The nanobody covers a largely helical face of a phosphopantetheine-binding protein from Streptomyces, where exposed aromatic and aliphatic side chains lie among polar and charged ones. All structures and outcomes described here are model predictions, untested by experiment.

Target sequence: MERTRRIREMLEEQFLIEFDGELTGRSDLFKAGVIDSFGYVQLLSSIEQEFSIHLKDEDFLKNILTSLESIDAFVATKIAERDDR

Starting nanobody: QVQLVESGGGLVQAGGSLRLSCAASGRISSDMAIGWFRQAQGKEREFVATINWGGGNTYYTNSVKGRFTISRDDATNTVYLQMNSLKPEDTAIYYCAALYLVENPYTGSYVLEFYWGQGTQVTVSS

A model of the two together, with the target as the first chain:
């Protein structure tokens, strides 16, 4: 999916990582030490800009987005919400 | 367990400057981030800038790049937001926030926790 590829590339570029089998789309990026609190804010802001969506404070607080797959699913949801409104 | 006190807000003419301060006390750690968020009347709170406590790396939302600078004074545990070339659309309540990565000891999962200051009003008149 084009969306998924774009998100994967953002993660690889921002955090200098590669999804290669050791690190998979289901890997917990916080537990792996790839993303910290600063990186999370940076990533969410980049996603807002890349996909022209708005993320609320509650999205930052209630949705811990720890893996490529969970981030992709979340972004898909937000795009659908934007397009309905 | 972190307390944040903002100051430095006020009324300023378009094109002017203000410096906001966020004094942090309590538990401070190298993997903490401090950020500025703002909320204009009738709008949702939005991200402005963040600084990583341990490394001092900074990141800005596009609308403030080149105009705002976030910095940190390690001796006083204070984060600053220098706001230059202010525009009426910068009018908002500015909130300082501390962001921690917290492990849930029962699941081993990590969550982000936000600790917010009370906010300081910035009003930019045309």

Residues are numbered sequentially along each chain, without an antibody numbering scheme. Initially, CDR2 gathers around the target's Phe38, CDR3 extends across Phe30, Ser37, Phe60 and Ile64, and the framework meets Val41, Gln49 and Asp57. Every swap is in the nanobody, and each mutant is compared with the baseline, the best design up to that point.

## Position 100

Tyr100Leu leaves the ranking essentially unchanged. This CDR3 tyrosine has no stable contact with the target, and leucine only grazes the target's Ser37, so the side chain probably contributes little. The starting design remains the baseline.

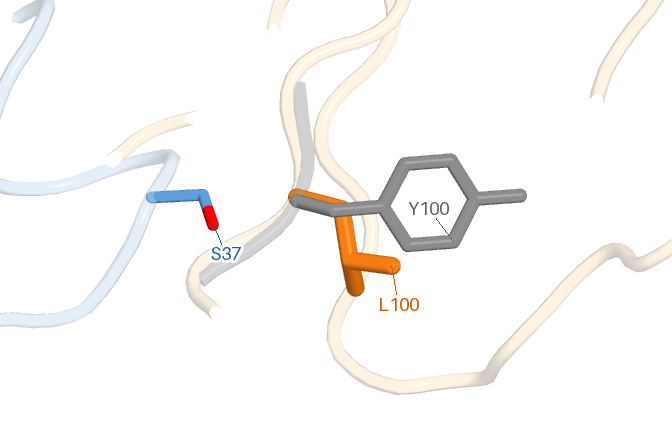
Tyr100Leu is shown beside Ser37, with the old side chain in gray, the new one in orange and the target in blue. The close-ups each come from a single predicted structure, whose polar contacts are dashed; the text goes by what most predictions agree on, which may be fewer bonds.

## Positions 52, 57 and 59

With Asn52Met, Asn57Val and Tyr59Val, the mutant ranks lower and is set aside. All three original CDR2 residues lie against the target's Phe38, and Tyr59 also touches Gln42 and Ser45 and hydrogen-bonds to Ser46. The model cannot place the mutant reliably. Wholly nonpolar replacements may suit this partly polar patch poorly.

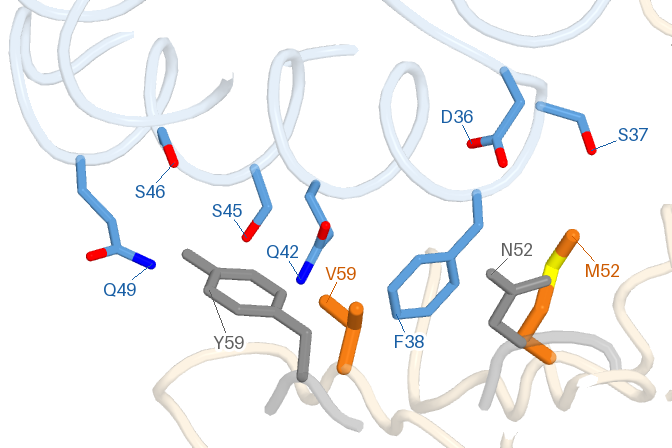
Tyr59Val and Asn52Met appear with the target's Asp36, Phe38, Gln42 and Ser46.

## Positions 52, 59 and 110

Asn52Arg, Tyr59His and Tyr110Trp together give a predicted gain. Arg52 keeps the contact with the target's Phe38 and adds a salt bridge to Asp36. His59 stays against Phe38 and Gln42 but hydrogen-bonds to Ser45 instead of Ser46. In CDR3, Trp110 covers Phe30 and Lys31, as tyrosine does. The charge pair is a plausible cause, though this mutant cannot separate the swaps. All three enter the baseline.

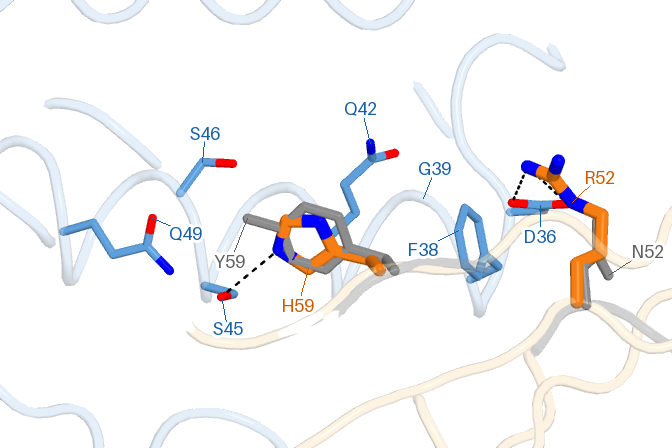
Tyr59His and Asn52Arg are drawn near the target's Asp36, Phe38, Ser45 and Ser46.

## Position 52

Arg52Leu ranks far lower, and no dependable pose emerges. Leucine could in principle lie against the target's Phe38, but it cannot pair with Asp36. Arginine, which seems to serve both neighbours at once, stays.

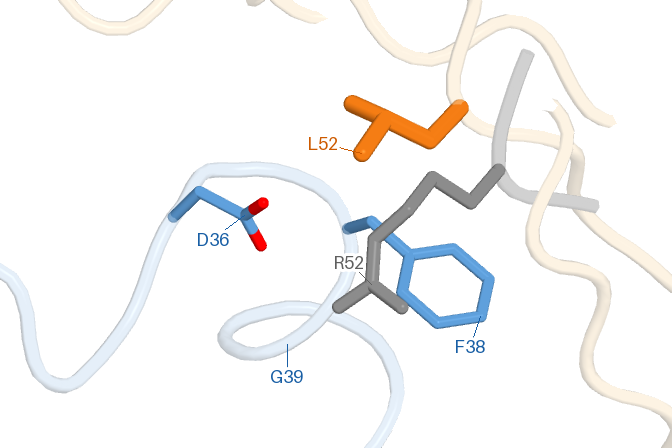
Arg52Leu is shown with the target's Asp36, Phe38 and Gly39.

## Positions 57, 99 and 112

Combining Asn57Thr, Leu99Tyr and Leu112Phe makes no appreciable difference to the ranking. Thr57 still touches the target's Phe38. In CDR3, Tyr99 rests on Ser37 and Val41 without leucine's backbone hydrogen bond to Ser37, while Phe112 adds Phe60 and Ile64 to its contacts. The nanobody's Phe114 meanwhile loses Phe60, and Thr50 loses Val41. The extra bulk appears mainly to redistribute packing, and the baseline stands.

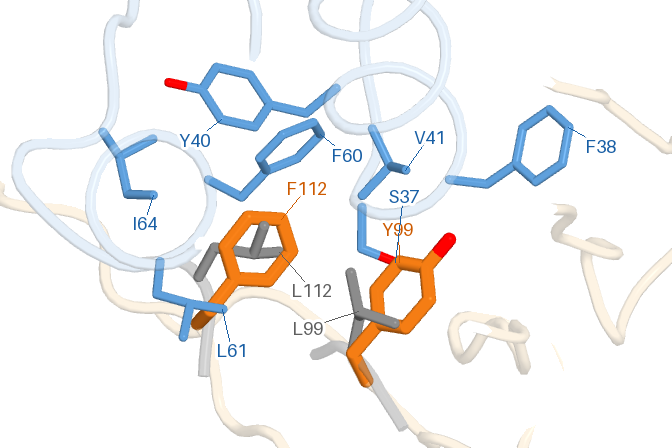
Leu112Phe and Leu99Tyr appear among the target's Ser37, Val41, Phe60 and Ile64.

## Position 101

Leu101Val makes the nanobody more likely to bind, by the model. Leucine in this CDR3 position touches the target's Phe30, Asp36 and Ser37. Valine keeps Phe30, gains Ile64 and forms a backbone hydrogen bond to Ser37, while the nanobody's Trp110 now reaches Asp28. A shorter hydrophobic side chain may let the loop settle closer. Val101 is carried forward.

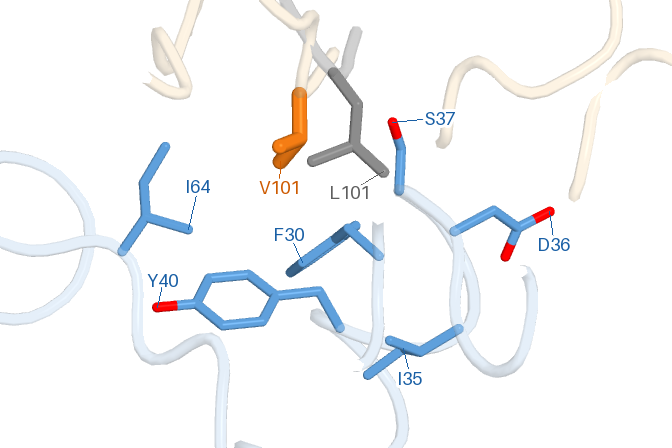
Leu101Val is drawn with the target's Phe30, Asp36, Ser37 and Ile64.

## Positions 31, 52 and 103

Asp31Lys, Arg52Gln and Glu103Arg bring a large predicted loss and are dropped. In the baseline, Asp31 of CDR1 makes a backbone hydrogen bond to the target's Ser37, Arg52 pairs with Asp36, and Glu103 of CDR3 pairs with Lys31. The mutant's placement is uncertain, but glutamine has no charge to offer Asp36, and Arg103 could repel Lys31.

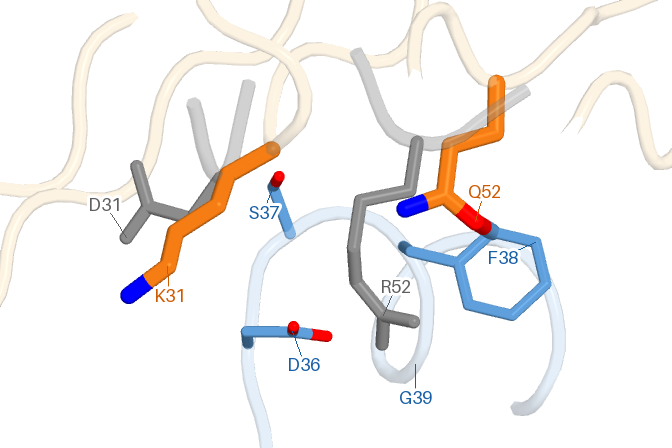
Arg52Gln and Asp31Lys are shown near the target's Asp36, Ser37 and Phe38.

## Position 51

Ile51Pro yields a much poorer predicted binder, and isoleucine is retained. It only brushes the target's Phe38, so direct contact hardly explains why the model finds no reliable pose. Proline may distort the strand that supports the neighbouring Thr50 and Arg52.

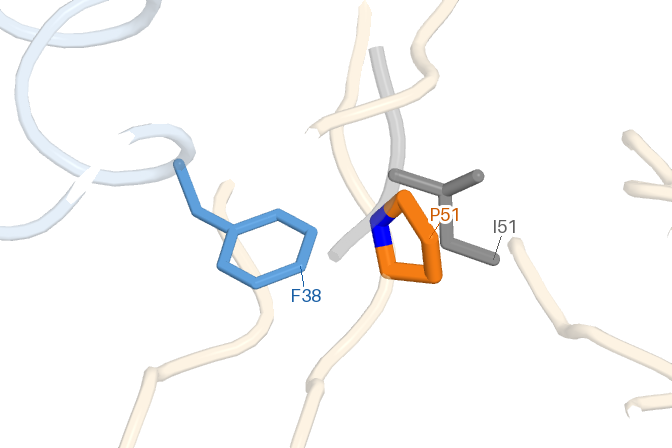
Ile51Pro appears beside the target's Phe38.

## Positions 52, 100 and 112

The mutant carrying Arg52Ile, Tyr100Arg and Leu112Arg ranks far lower and is discarded. Its pose is unresolved. Isoleucine cannot maintain the salt bridge to the target's Asp36, and Arg112 introduces a charge where leucine lies against the nonpolar Phe60, Leu61 and Ile64. Either could be costly, whereas Tyr100 has little contact to lose.

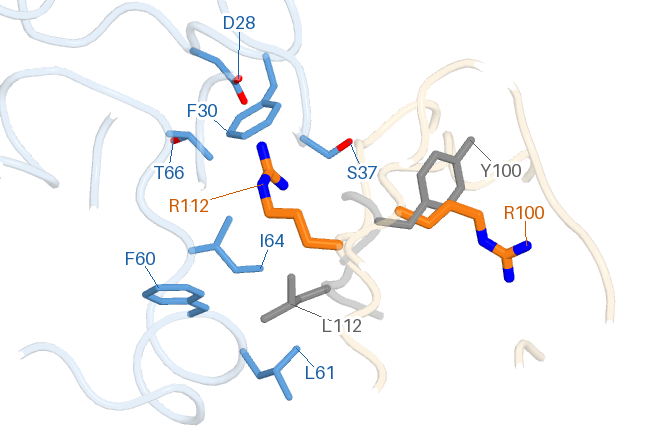
Leu112Arg and Tyr100Arg are drawn with the target's Ser37, Phe60, Leu61 and Ile64.

## Positions 57, 100 and 114

Asn57Asp, Tyr100Leu and Phe114Ile produce a better predicted binder, and all three join the baseline. The nanobody's Asp57 still meets the target's Phe38, Leu100 remains peripheral, and Ile114 in CDR3 keeps Leu61 but gives up Phe60. The framework's Asn62 gains a backbone hydrogen bond to Gln49, while a few other packing contacts disappear. These changes offer no clear explanation for the gain.

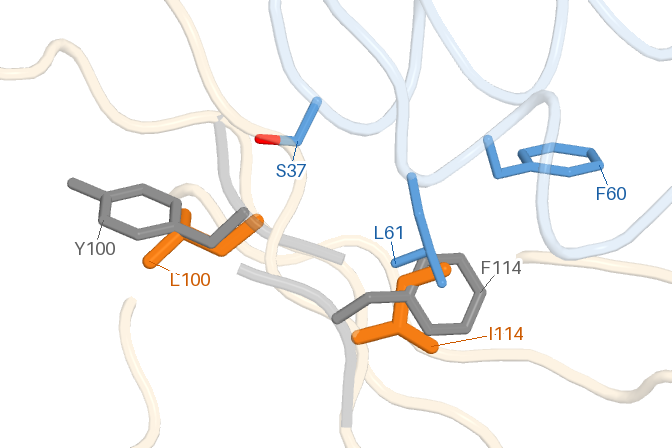
Phe114Ile and Tyr100Leu are shown with the target's Ser37, Phe60 and Leu61.

## Position 50

Thr50Asn ranks lower, so threonine stays. This CDR2 residue touches both Phe38 and Val41 of the target, whereas asparagine retains only Phe38. The backbone hydrogen bond from the nanobody's Asn62 to Gln49 also goes. Threonine's methyl group probably suits this nonpolar spot better than an amide does.

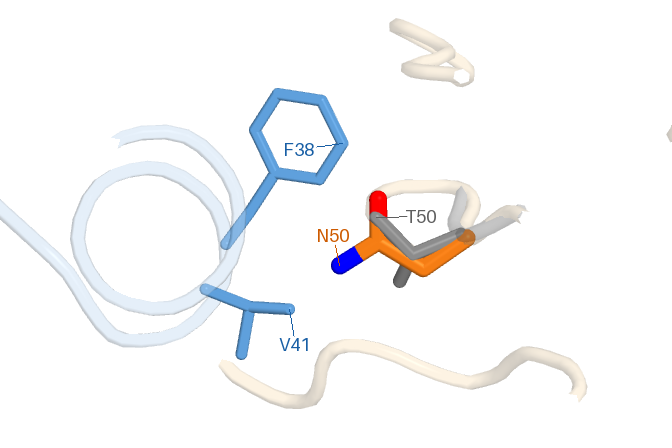
Thr50Asn appears next to the target's Phe38 and Val41.

## Positions 52, 101 and 112

After Arg52Lys, Val101Glu and Leu112Ala, the nanobody is much less likely to bind, by the model, and the baseline is kept. No convincing pose is found. Glutamate would bring a charge beside the target's Phe30, and alanine is probably too short to cover Phe60 and Ile64. Lysine preserves the positive charge near Asp36, but whether it could replace arginine on its own remains unknown.

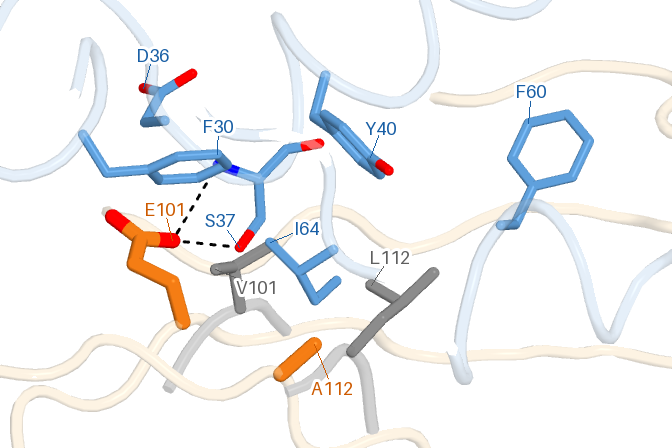
Val101Glu and Leu112Ala are drawn among the target's Phe30, Ser37, Phe60 and Ile64.

## Position 101 again

A large predicted loss follows Val101Pro, which is not adopted. Valine contacts the target's Phe30 and hydrogen-bonds through its backbone to Ser37, whereas proline merely skims Ser37. The nanobody's Leu99 picks up a backbone bond to that serine, but Glu103 loses its salt bridge to Lys31. Proline's rigid ring and missing amide hydrogen probably alter how the loop sits.

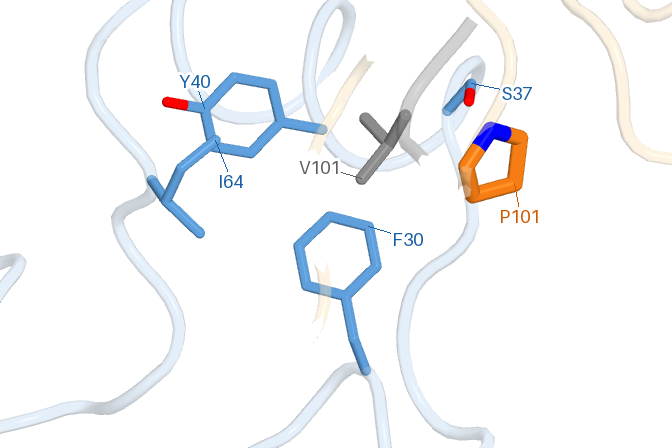
Val101Pro is shown with the target's Phe30, Ser37, Tyr40 and Ile64.

## Positions 52, 101 and 103

Arg52Tyr, Val101Tyr and Glu103Tyr together rank far below the baseline, which remains in place. The model cannot settle on a pose. Tyrosines cannot reproduce the salt bridges to the target's Asp36 and Lys31, and a ring at 101 may crowd the space by Phe30 and Ser37.

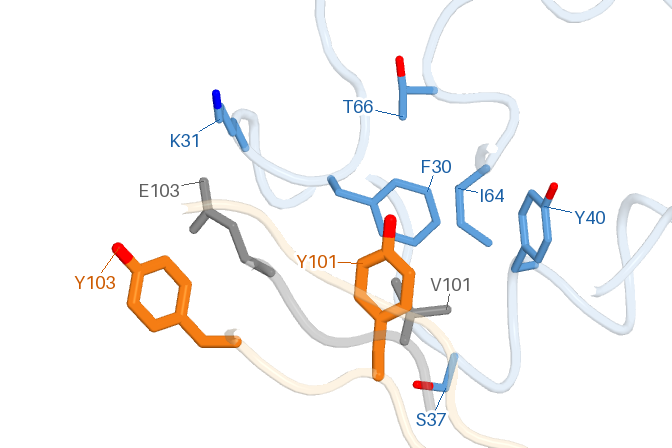
Val101Tyr and Glu103Tyr are laid onto the baseline's pose near the target's Phe30, Lys31 and Ser37.

## Positions 51, 99 and 112

With Ile51Thr, Leu99Ile and Leu112Ile, the mutant ranks about level with the baseline and does not replace it. Thr51 stays at the fringe of the target's Phe38, Ile99 keeps Val41, and Ile112 adds Tyr40 to Phe60 and Ile64. Similar hydrophobic side chains seem interchangeable at 99 and 112. Tolerance of threonine at 51 also fits a backbone explanation for proline's effect there.

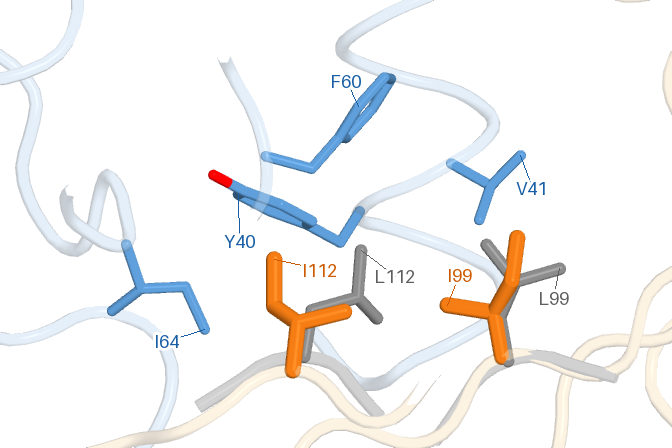
Leu112Ile and Leu99Ile appear with the target's Tyr40, Val41, Phe60 and Ile64.

## Position 52 again

Arg52Leu, made on the current baseline, gives a far poorer predicted binder, and arginine is kept. Here leucine does lie against the target's Phe38, but the salt bridge to Asp36 is gone, as is Asn62's backbone bond to Gln49. Covering the ring appears insufficient without a partner for the neighbouring carboxylate.

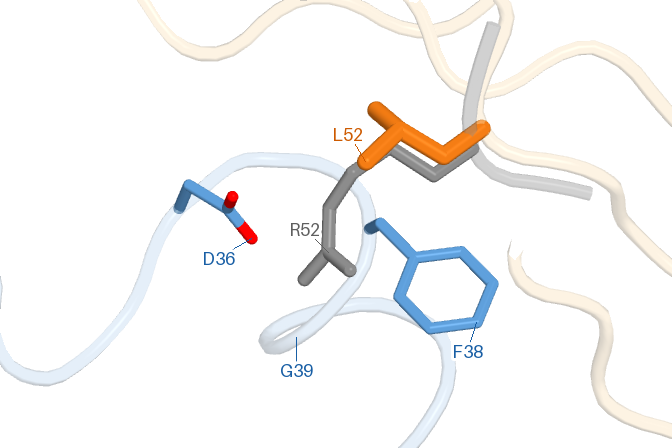
Arg52Leu is drawn beside the target's Asp36, Phe38 and Gly39.

## What the predictions favor

The best design carries Asn52Arg, Asn57Asp, Tyr59His, Tyr100Leu, Leu101Val, Tyr110Trp and Phe114Ile. It ranks far above the start, and its interface is modelled with confidence.

Final nanobody: QVQLVESGGGLVQAGGSLRLSCAASGRISSDMAIGWFRQAQGKEREFVATIRWGGGDTHYTNSVKGRFTISRDDATNTVYLQMNSLKPEDTAIYYCAALLVVENPYTGSWVLEIYWGQGTQVTVSS

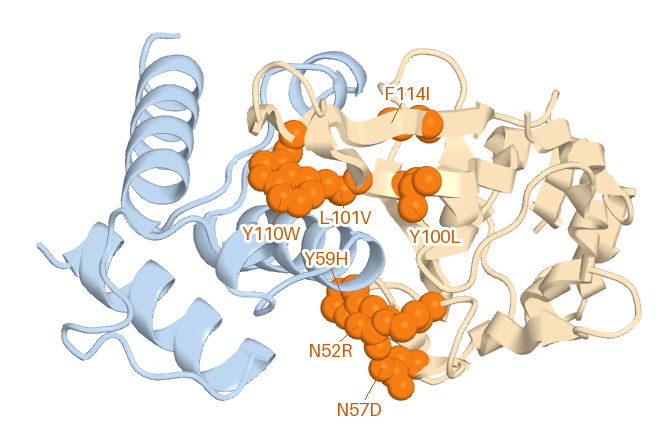
The final complex shows the target in pale blue and the nanobody in pale orange, with side chains that differ from the start as orange spheres.

The predictions favor a binder that surrounds the target's Phe38 while satisfying its polar neighbours. Arginine at nanobody position 52 has the strongest support, lying against the ring and pairing with Asp36. Threonine at 50 spans Phe38 and Val41, and histidine at 59 offers a hydrogen bond to Ser45.

In CDR3, the model prefers a compact hydrophobic residue at 101, touching Phe30 with its backbone free to bond to Ser37. Hydrophobic side chains at 99, 112 and 114 cover Val41, Phe60, Ile64 and Leu61, with some latitude in shape. Trp110 lies over Phe30 and Lys31, Glu103 pairs with Lys31, and the framework's Arg45 pairs with the target's Asp57, although none of these is tested alone.

The clearest things to avoid are leucine at 52, proline at 51 or 101, and asparagine at 50. More tentatively, because the evidence comes from combined swaps, the predictions disfavor charges at 101 or 112 and the loss of the acid at 103.